# Nanobody mutations against a bacterial DUF3375 domain-containing protein

Target sequence: MNFDFATLDLLRQSHPAWRLLRSDHAPLVASFLQRVFIMPNVRVMAQADLAESLEDELFAMRESLGSDVFPKSALEYLNDWASTEKGWLRKFYVQGSDEPYFDLSPPTEKAITWLATLTQRSFVGTESRLLTLFELLKQMSEGSESGPQTRVAELHKRRDEIDREIEQILSGDIPLLDNTALKDRFQQITQLARELLSDFREVEHNF

Starting nanobody, numbered sequentially along the chain: EVQLVESGGGLVQAGGSLRLSCVASGILSSRYAHAWYRQPPGNERDWVATIFKDITDYADSVKGRFTVSRDNAKNTLYLQMNSLEPEDTATYYCWDSKHNIWGQGTLVTVSS

The predicted pose of the binder on its target:
């Protein structure tokens, strides 16, 4: 399987992790699911517990951002995130219980874990490049939904941002890290990106 | 705002035991997960144990030696550490998932 435009365009159209990364609600979804599933190593949650946790989060968001943000109920969001279209959660029933349970889909967990690595300020300049790469991936997804002129403008904007970061590095504006630390962190990021693409191919192959 | 304060760390010989406490300044709701992490010198924080309602879970490296518990009346999380080994040397942190907050940490040193 090649890392080429045609393959990535197919993944952009069909893969739930790509849909998460481009979603307007990605900050809510990713931060919430990371905190309730990934951080505490909780693999499965009953619907009542998960919905109560999300309701508390939505209440906090509405207090800080306005009462009209995130207008759906927690249960409506959970069912939406578990829908066939989203596929960010998996909803299932356990024998002996009337209550449904939820867990993270594997691609969603990997995407959130990768996003969490971006919030660590381990590499000055490197963090900027990773955020630029993430934004470029998001722009590739949005460009197929927009006209050609909009797509070109978006790519030029991304290129200009990359150029500005290169100028900052050349000017010596970043704190120095030793070469071994930089190499190790870049290798880790590259490996995570490859794992995400491998998971995309596995899902595509099965359907 | 809720704050978490860990205590009970110290120097102990291999094979010994310590009990860590994490006192919260507010109510620790059992409907949210609470966890212990540890950060060995020069390394990243590693998950150690979680308590969620009445369910506990442990990292493989500490399973059978460590026990996490919660006293709701005292708003306190505990980590009982038995059969300590030098590789258990780390700063131990408690974490509250509801507010995504950490305590300041307590240092545990296990000598050979």
């Amino acid at each position: 399987m090649n890392f080429d435009f045609a393959t990535l365009d197919l993944l952009r159209q069909s893969h739930p992790a790509w849909r998460l990364l481009r979603s307007d609600h990605a900050p809510l979804v990713a931060s919430f699911l990371q905190r309730v599933f990934i951080m505490p190593n909780v693999r499965v949650m009953a619907q009542a517990d998960l919905a109560e946790s999300l309701e508390d989060e939505l209440f906090a968001m509405r207090e800080s951002l306005g009462s009209d943000v995130f207008p759906k109920s927690a249960l409506e969001y959970l069912n939406d995130w578990a829908s066939t279209e989203k596929g960010w959660l998996r909803k299932f029933y356990v024998q002996g219980s009337d209550e449904p349970y939820f867990d993270l889909s594997p691609p969603t967990e990997k995407a959130i874990t990768w996003l969490a690595t971006l919030t660590q300020r381990s590499f000055v300049g490197t963090e900027s490049r990773l955020l630029t790469l993430f934004e470029l991936l998001k722009q590739m997804s949005e460009g197929s939904e927009s006209g050609p002129q909009t797509r070109v403008a978006e790519l030029h904007k991304r290129r200009d941002e990359i150029d500005r970061e290169i100028e900052q590095i050349l000017s010596g504006d970043i704190p120095l890290l030793d070469n071994t630390a930089l190499k190790d962190r870049f290798q880790q990021i590259t490996q995570l990106a490859r794992e995400l693409l491998s998971d995309f191919r596995e899902v595509e192959h099965n359907f | 705002e809720v704050q978490l304060v860990e205590s009970g760390g110290g120097l102990v010989q291999a094979g010994g035991s310590l009990r860590l406490s994490c006192v919260a300044s507010g109510i620790l709701s059992s409907r949210y997960a609470h966890a212990w992490y540890r950060q060995p010198p020069g390394n990243e924080r590693d998950w150690v144990a979680t308590i969620f309602k009445d369910i506990t879970d442990y990292a493989d490296s500490v399973k059978g030696r460590f026990t996490v518990s919660r006293d709701n009346a005292k708003n306190t999380l505990y980590l009982q550490m038995n059969s300590l080994e030098p590789e258990d040397t780390a700063t131990y942190y408690c974490w509250d998932s509801k507010h995504n907050i950490w305590g300041q940490g307590t240092l545990v040193t296990v000598s050979s």

All structures and outcomes here are computed predictions, untested by experiment.

## N100->W

In the nanobody's CDR3, N100 rests against target R35. What does a large aromatic ring do here?

The mutant ranks far lower than the template, the best design so far, and has no reliable binding pose. Tryptophan can stack on arginine, but may lack room here.

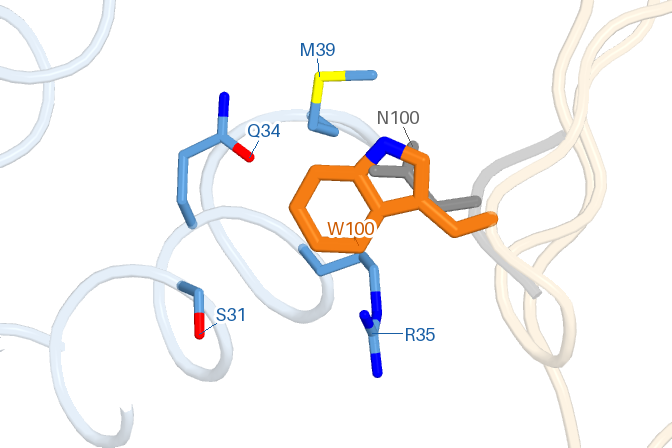
N100->W overlaid on the template's pose near target R35 and M39, with the old side chain gray, the new orange and the target blue. Here and below, any dashes link polar atoms that lie close in one sampled model; only those that persist from model to model count as bonds in the text.

## T50->D

T50 in CDR2 hydrogen-bonds to the backbone of target P40. Can aspartate take its place?

The ranking falls steeply, and placement becomes uncertain. Threonine's hydroxyl can donate a hydrogen bond to a backbone carbonyl, whereas charged aspartate cannot, a likely cause.

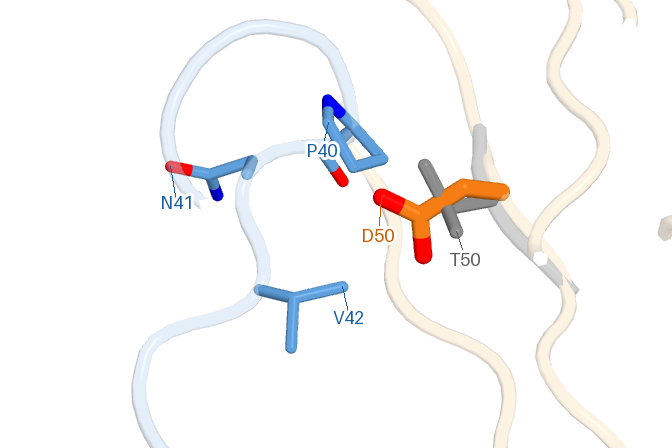
T50->D overlaid on the template's pose near target P40, N41 and V42.

## Y32->W/S97->Y/K98->E/N100->S

Y32 in CDR1 contacts target S53 and hydrogen-bonds to D56. In CDR3, S97 bonds through its backbone to target R35, N100 lies against R35, and K98 grazes R35 and D56. How do these mutations fare together?

They rank far lower, with no dependable pose. Larger rings may crowd the helical surface, though no single mutation can be blamed.

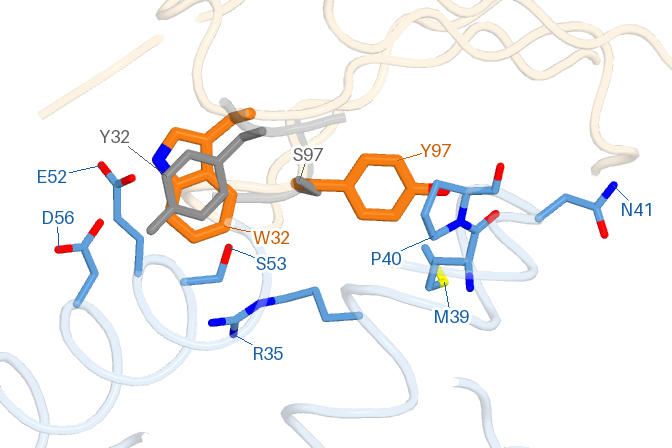
Y32->W and S97->Y overlaid on the template's pose near target R35, S53 and D56.

## Y32->K/T50->V/F52->E/N100->V

Y32, T50 and N100 touch target S53/D56, P40 and R35 respectively, while F52 in CDR2 lies against target V42, M45 and D49. What follows from replacing all four?

This mutant ranks far below the template and cannot be placed confidently. Lost hydroxyls and a negative charge near target D49 are both plausible causes.

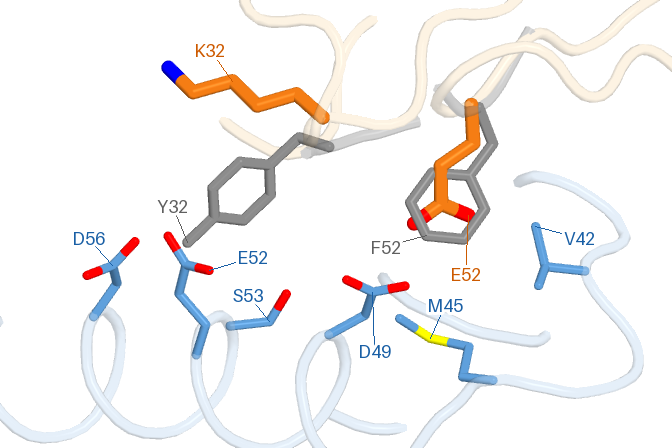
F52->E and Y32->K overlaid on the template's pose near target V42, M45, D49 and D56.

## S97->W

S97 holds target R35 by a backbone hydrogen bond. Does its side chain matter?

Apparently so: the mutant ranks much lower, without a credible pose. Tryptophan offers the same backbone, so its broad, rigid ring probably fits poorly against the target helix.

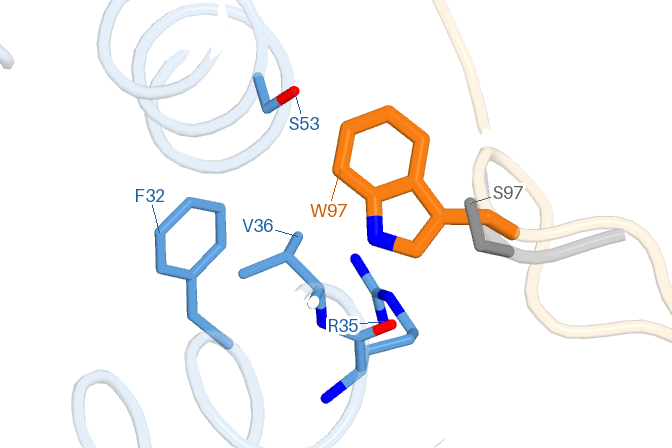
S97->W overlaid on the template's pose near target F32, R35 and V36.

## R31->W

R31 in CDR1 leans on target E52 and forms a salt bridge with it. How does tryptophan compare?

It ranks far lower, and no clear pose emerges. The charge is gone, but the trouble may be a bulky hydrophobic ring facing an acidic patch.

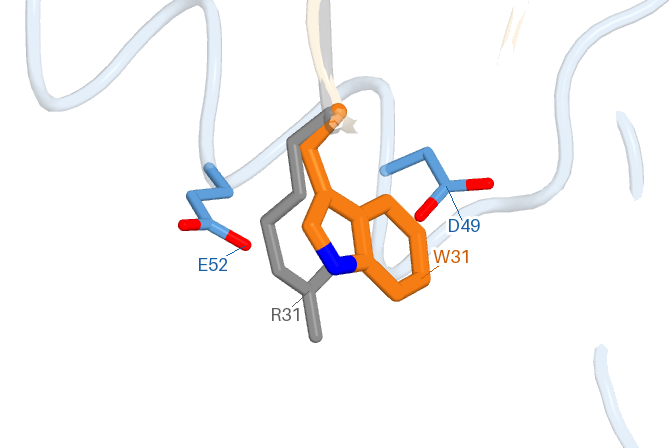
R31->W overlaid on the template's pose near target D49 and E52.

## Y32->N

Y32 reaches target S53 and D56. Will a smaller polar residue serve?

A large drop in rank follows, with placement unresolved. Asparagine may be too short to supply the contacts tyrosine makes in this pose.

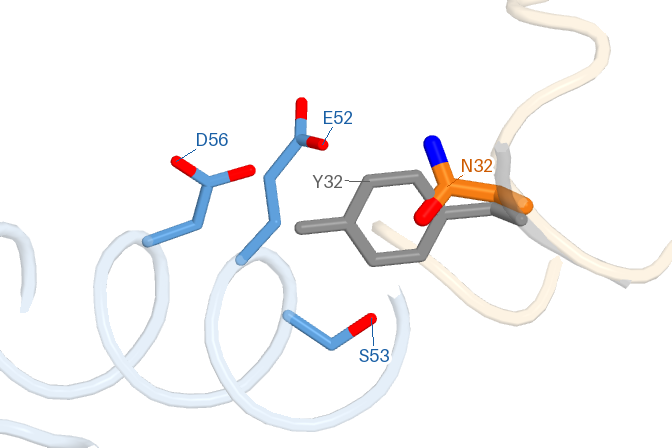
Y32->N overlaid on the template's pose near target E52, S53 and D56.

## F52->T/K53->R/D57->M/N100->Q

In CDR2, F52 covers target V42, M45 and D49, K53 pairs with D49, and D57 brushes N41. N100 meets target R35. What does this combination do?

It ranks lower and lacks a trustworthy pose. Losing the ring at 52 could explain this, but the mutations are not tested separately.

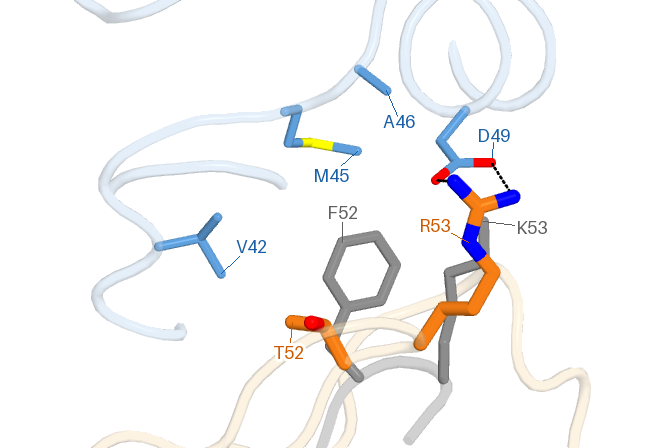
K53->R and F52->T near target V42, M45, A46 and D49.

## D57->Y

D57 makes only glancing contact with target N41. What happens with tyrosine at this edge?

The mutant ranks higher and becomes the template. The pose shifts, and Y57 lightly touches target N41 and V42. A ring may suit valine better than a charge does, though such faint contacts hardly explain the gain.

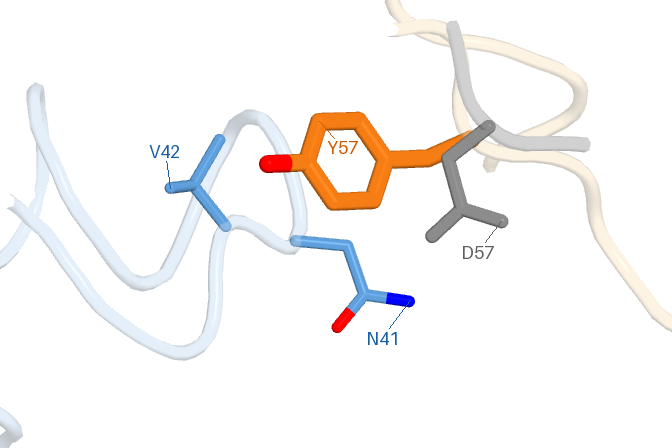
D57->Y near target N41 and V42.

## Y57->D/W95->F/S97->V/K98->R

Y57 skims target N41 and V42. In CDR3, W95 lies against target R35, M39 and P40, S97 bonds to R35, and K98 barely reaches it. How does restoring aspartate alongside these loop mutations rank?

Far lower, with no convincing pose. It undoes the previous gain and shrinks a central ring, and either could contribute.

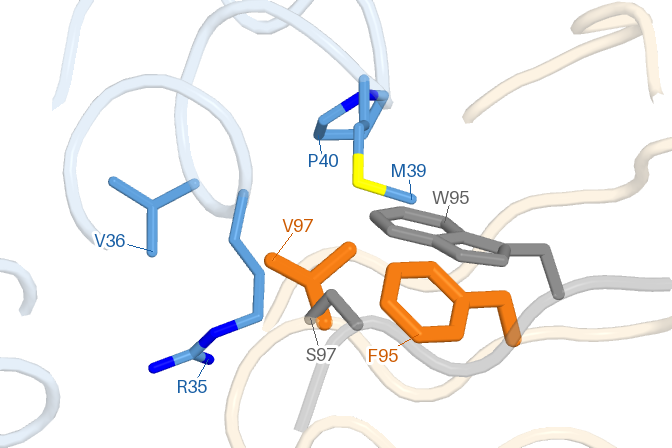
W95->F and S97->V near target R35, V36, M39 and P40.

## F52->Y

F52 sits against target V42, M45 and D49. What difference does one hydroxyl make?

The mutant ranks far higher and is carried forward. Y52 keeps the packing and adds hydrogen bonds to target D49 and the A46 backbone, which likely explains the gain.

The pose also shifts. Nanobody R31 now lies against target D49 instead of E52 and bonds to the A48 backbone, framework W47 bonds to the target's P40 backbone, and Y32 loses its bond to target D56.

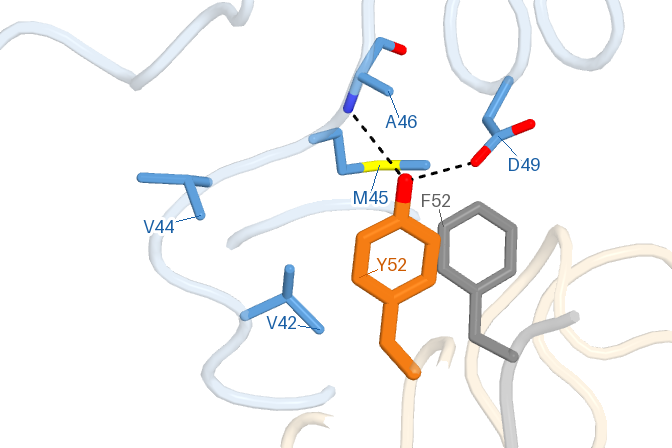
F52->Y near target V42, M45, A46 and D49.

## Y32->H/K53->R/S97->M/H99->Y

Nanobody Y32 and H99 have no consistent target contact, K53 forms a salt bridge with target D49, and S97 bonds to target R35. What comes of changing them together?

The combination ranks higher, making it the new template. R53 bridges both D49 and E99 of the target. M97 keeps the backbone bond and nestles against target R35 and V36, perhaps because methionine can bend to fit. H32 grazes target E52 and S53, while Y99 makes no lasting contact. R53 and M97 are plausible contributors, but neither is isolated.

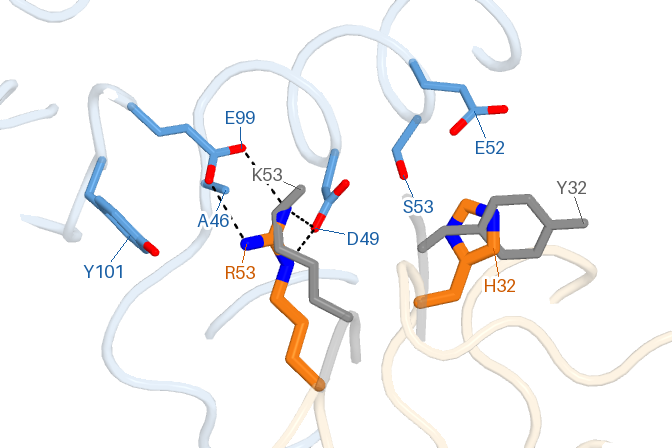
K53->R and Y32->H near target D49, E52, S53 and E99.

## W95->Q

W95 spans target R35, M39 and P40. Can glutamine cover that surface?

This mutant ranks below the template. Q95 only brushes target M39. Nanobody M97 trades target V36 for M39 and P40, and K98 meets target E52, while R31 loses its A48 bond and A33 its P40 contact. The rearrangement apparently cannot replace tryptophan's broad nonpolar face.

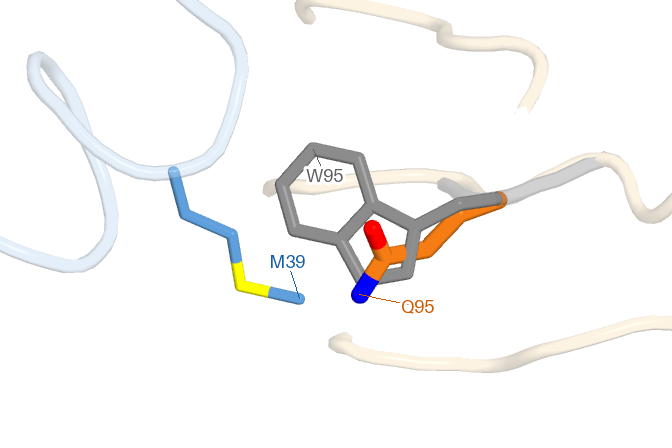
W95->Q near target M39, with the old binder overlaid on the new pose.

## R31->S

R31 contacts target D49, forms salt bridges with D49 and E52, and bonds to the A48 backbone. How does serine fare?

The ranking is essentially unchanged, and the template stays. S31 retains only the contact with target D49. The salt bridges thus seem dispensable here, suggesting that bulk hurt R31->W, although that mutant had a different template.

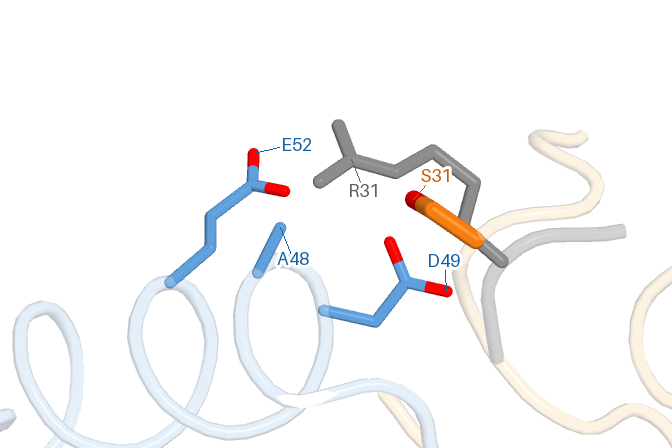
R31->S near target A48, D49 and E52.

## Y52->V

Y52 lies against target V42, M45 and D49 and hydrogen-bonds to A46 and D49. Is a small hydrophobic residue enough?

Valine ranks lower. It touches only target V42, and the loss of both reach and hydroxyl probably accounts for the decline.

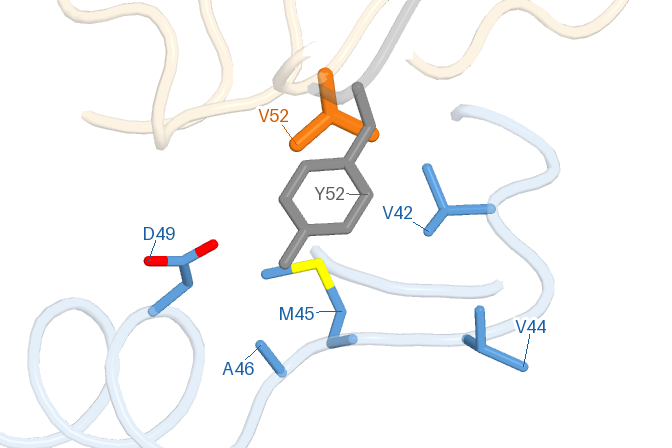
Y52->V near target V42, M45, A46 and D49.

## R31->E/H32->N/Y52->N/M97->Y

R31 pairs with target D49 and E52, H32 skims E52 and S53, Y52 grips the V42–D49 stretch, and M97 meets R35 and V36. What results from exchanging all four?

The mutant lands far lower, its pose uncertain. Charge repulsion at 31, the missing ring at 52 and crowding at 97 could each contribute.

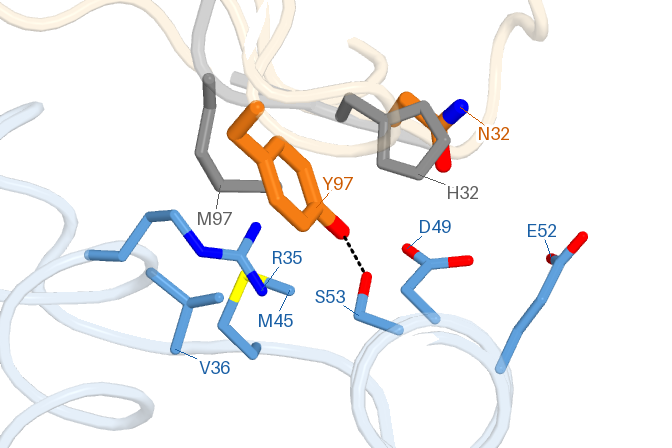
M97->Y and H32->N near target R35, V36, E52 and S53.

## A33->S

A33 in CDR1 rests on target P40. What does a hydroxyl do here?

The mutant ranks about level, so the template keeps alanine. S33 lightly touches target P40 and V42, and nanobody Y52 loses its V42 contact. Serine seems small enough to fit, but gains no hydrogen bond.

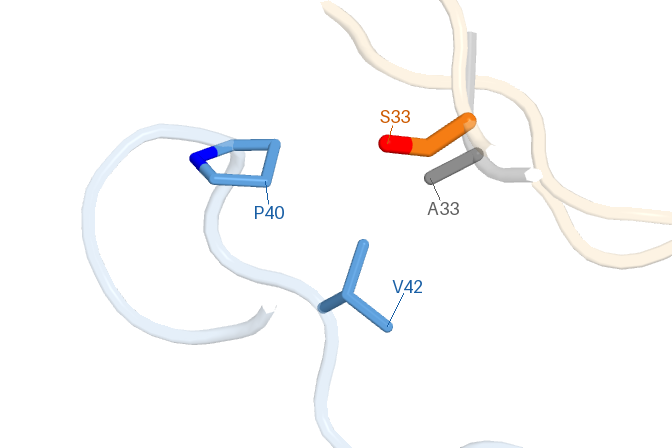
A33->S near target P40 and V42.

## What this target wants

The best design carries Y32->H/F52->Y/K53->R/D57->Y/S97->M/H99->Y. It ranks far higher than the start and has a confidently predicted interface.

Final sequence: EVQLVESGGGLVQAGGSLRLSCVASGILSSRHAHAWYRQPPGNERDWVATIYRDITYYADSVKGRFTVSRDNAKNTLYLQMNSLEPEDTATYYCWDMKYNIWGQGTLVTVSS

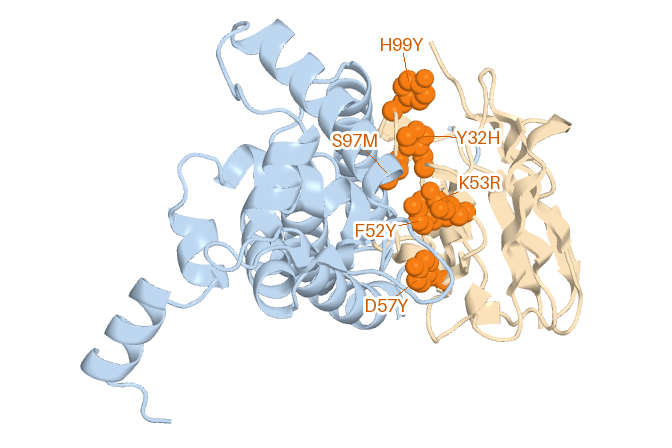
The final complex, with the target pale blue, the nanobody pale orange and mutated side chains as orange spheres.

The predictions favor tyrosine at nanobody position 52, combining nonpolar packing with hydrogen bonds to target A46 and D49. They also favor tryptophan at 95 over target R35, M39 and P40, threonine at 50 bonding to the P40 backbone, and tyrosine at 57, which ultimately lies against target V42 and R43 and bonds to the R43 backbone. Framework Y37, W47 and W102, never varied, surround the target's M39–N41 stretch.

Positive R53 facing target D49 and E99, and flexible M97 against R35 and V36, are favored only as part of a group. Positions 31 and 33 tolerate serine. The predictions argue against tryptophan at 31, 97 or 100, aspartate at 50, smaller residues at 52 or 95, and, in the starting pose, asparagine at 32.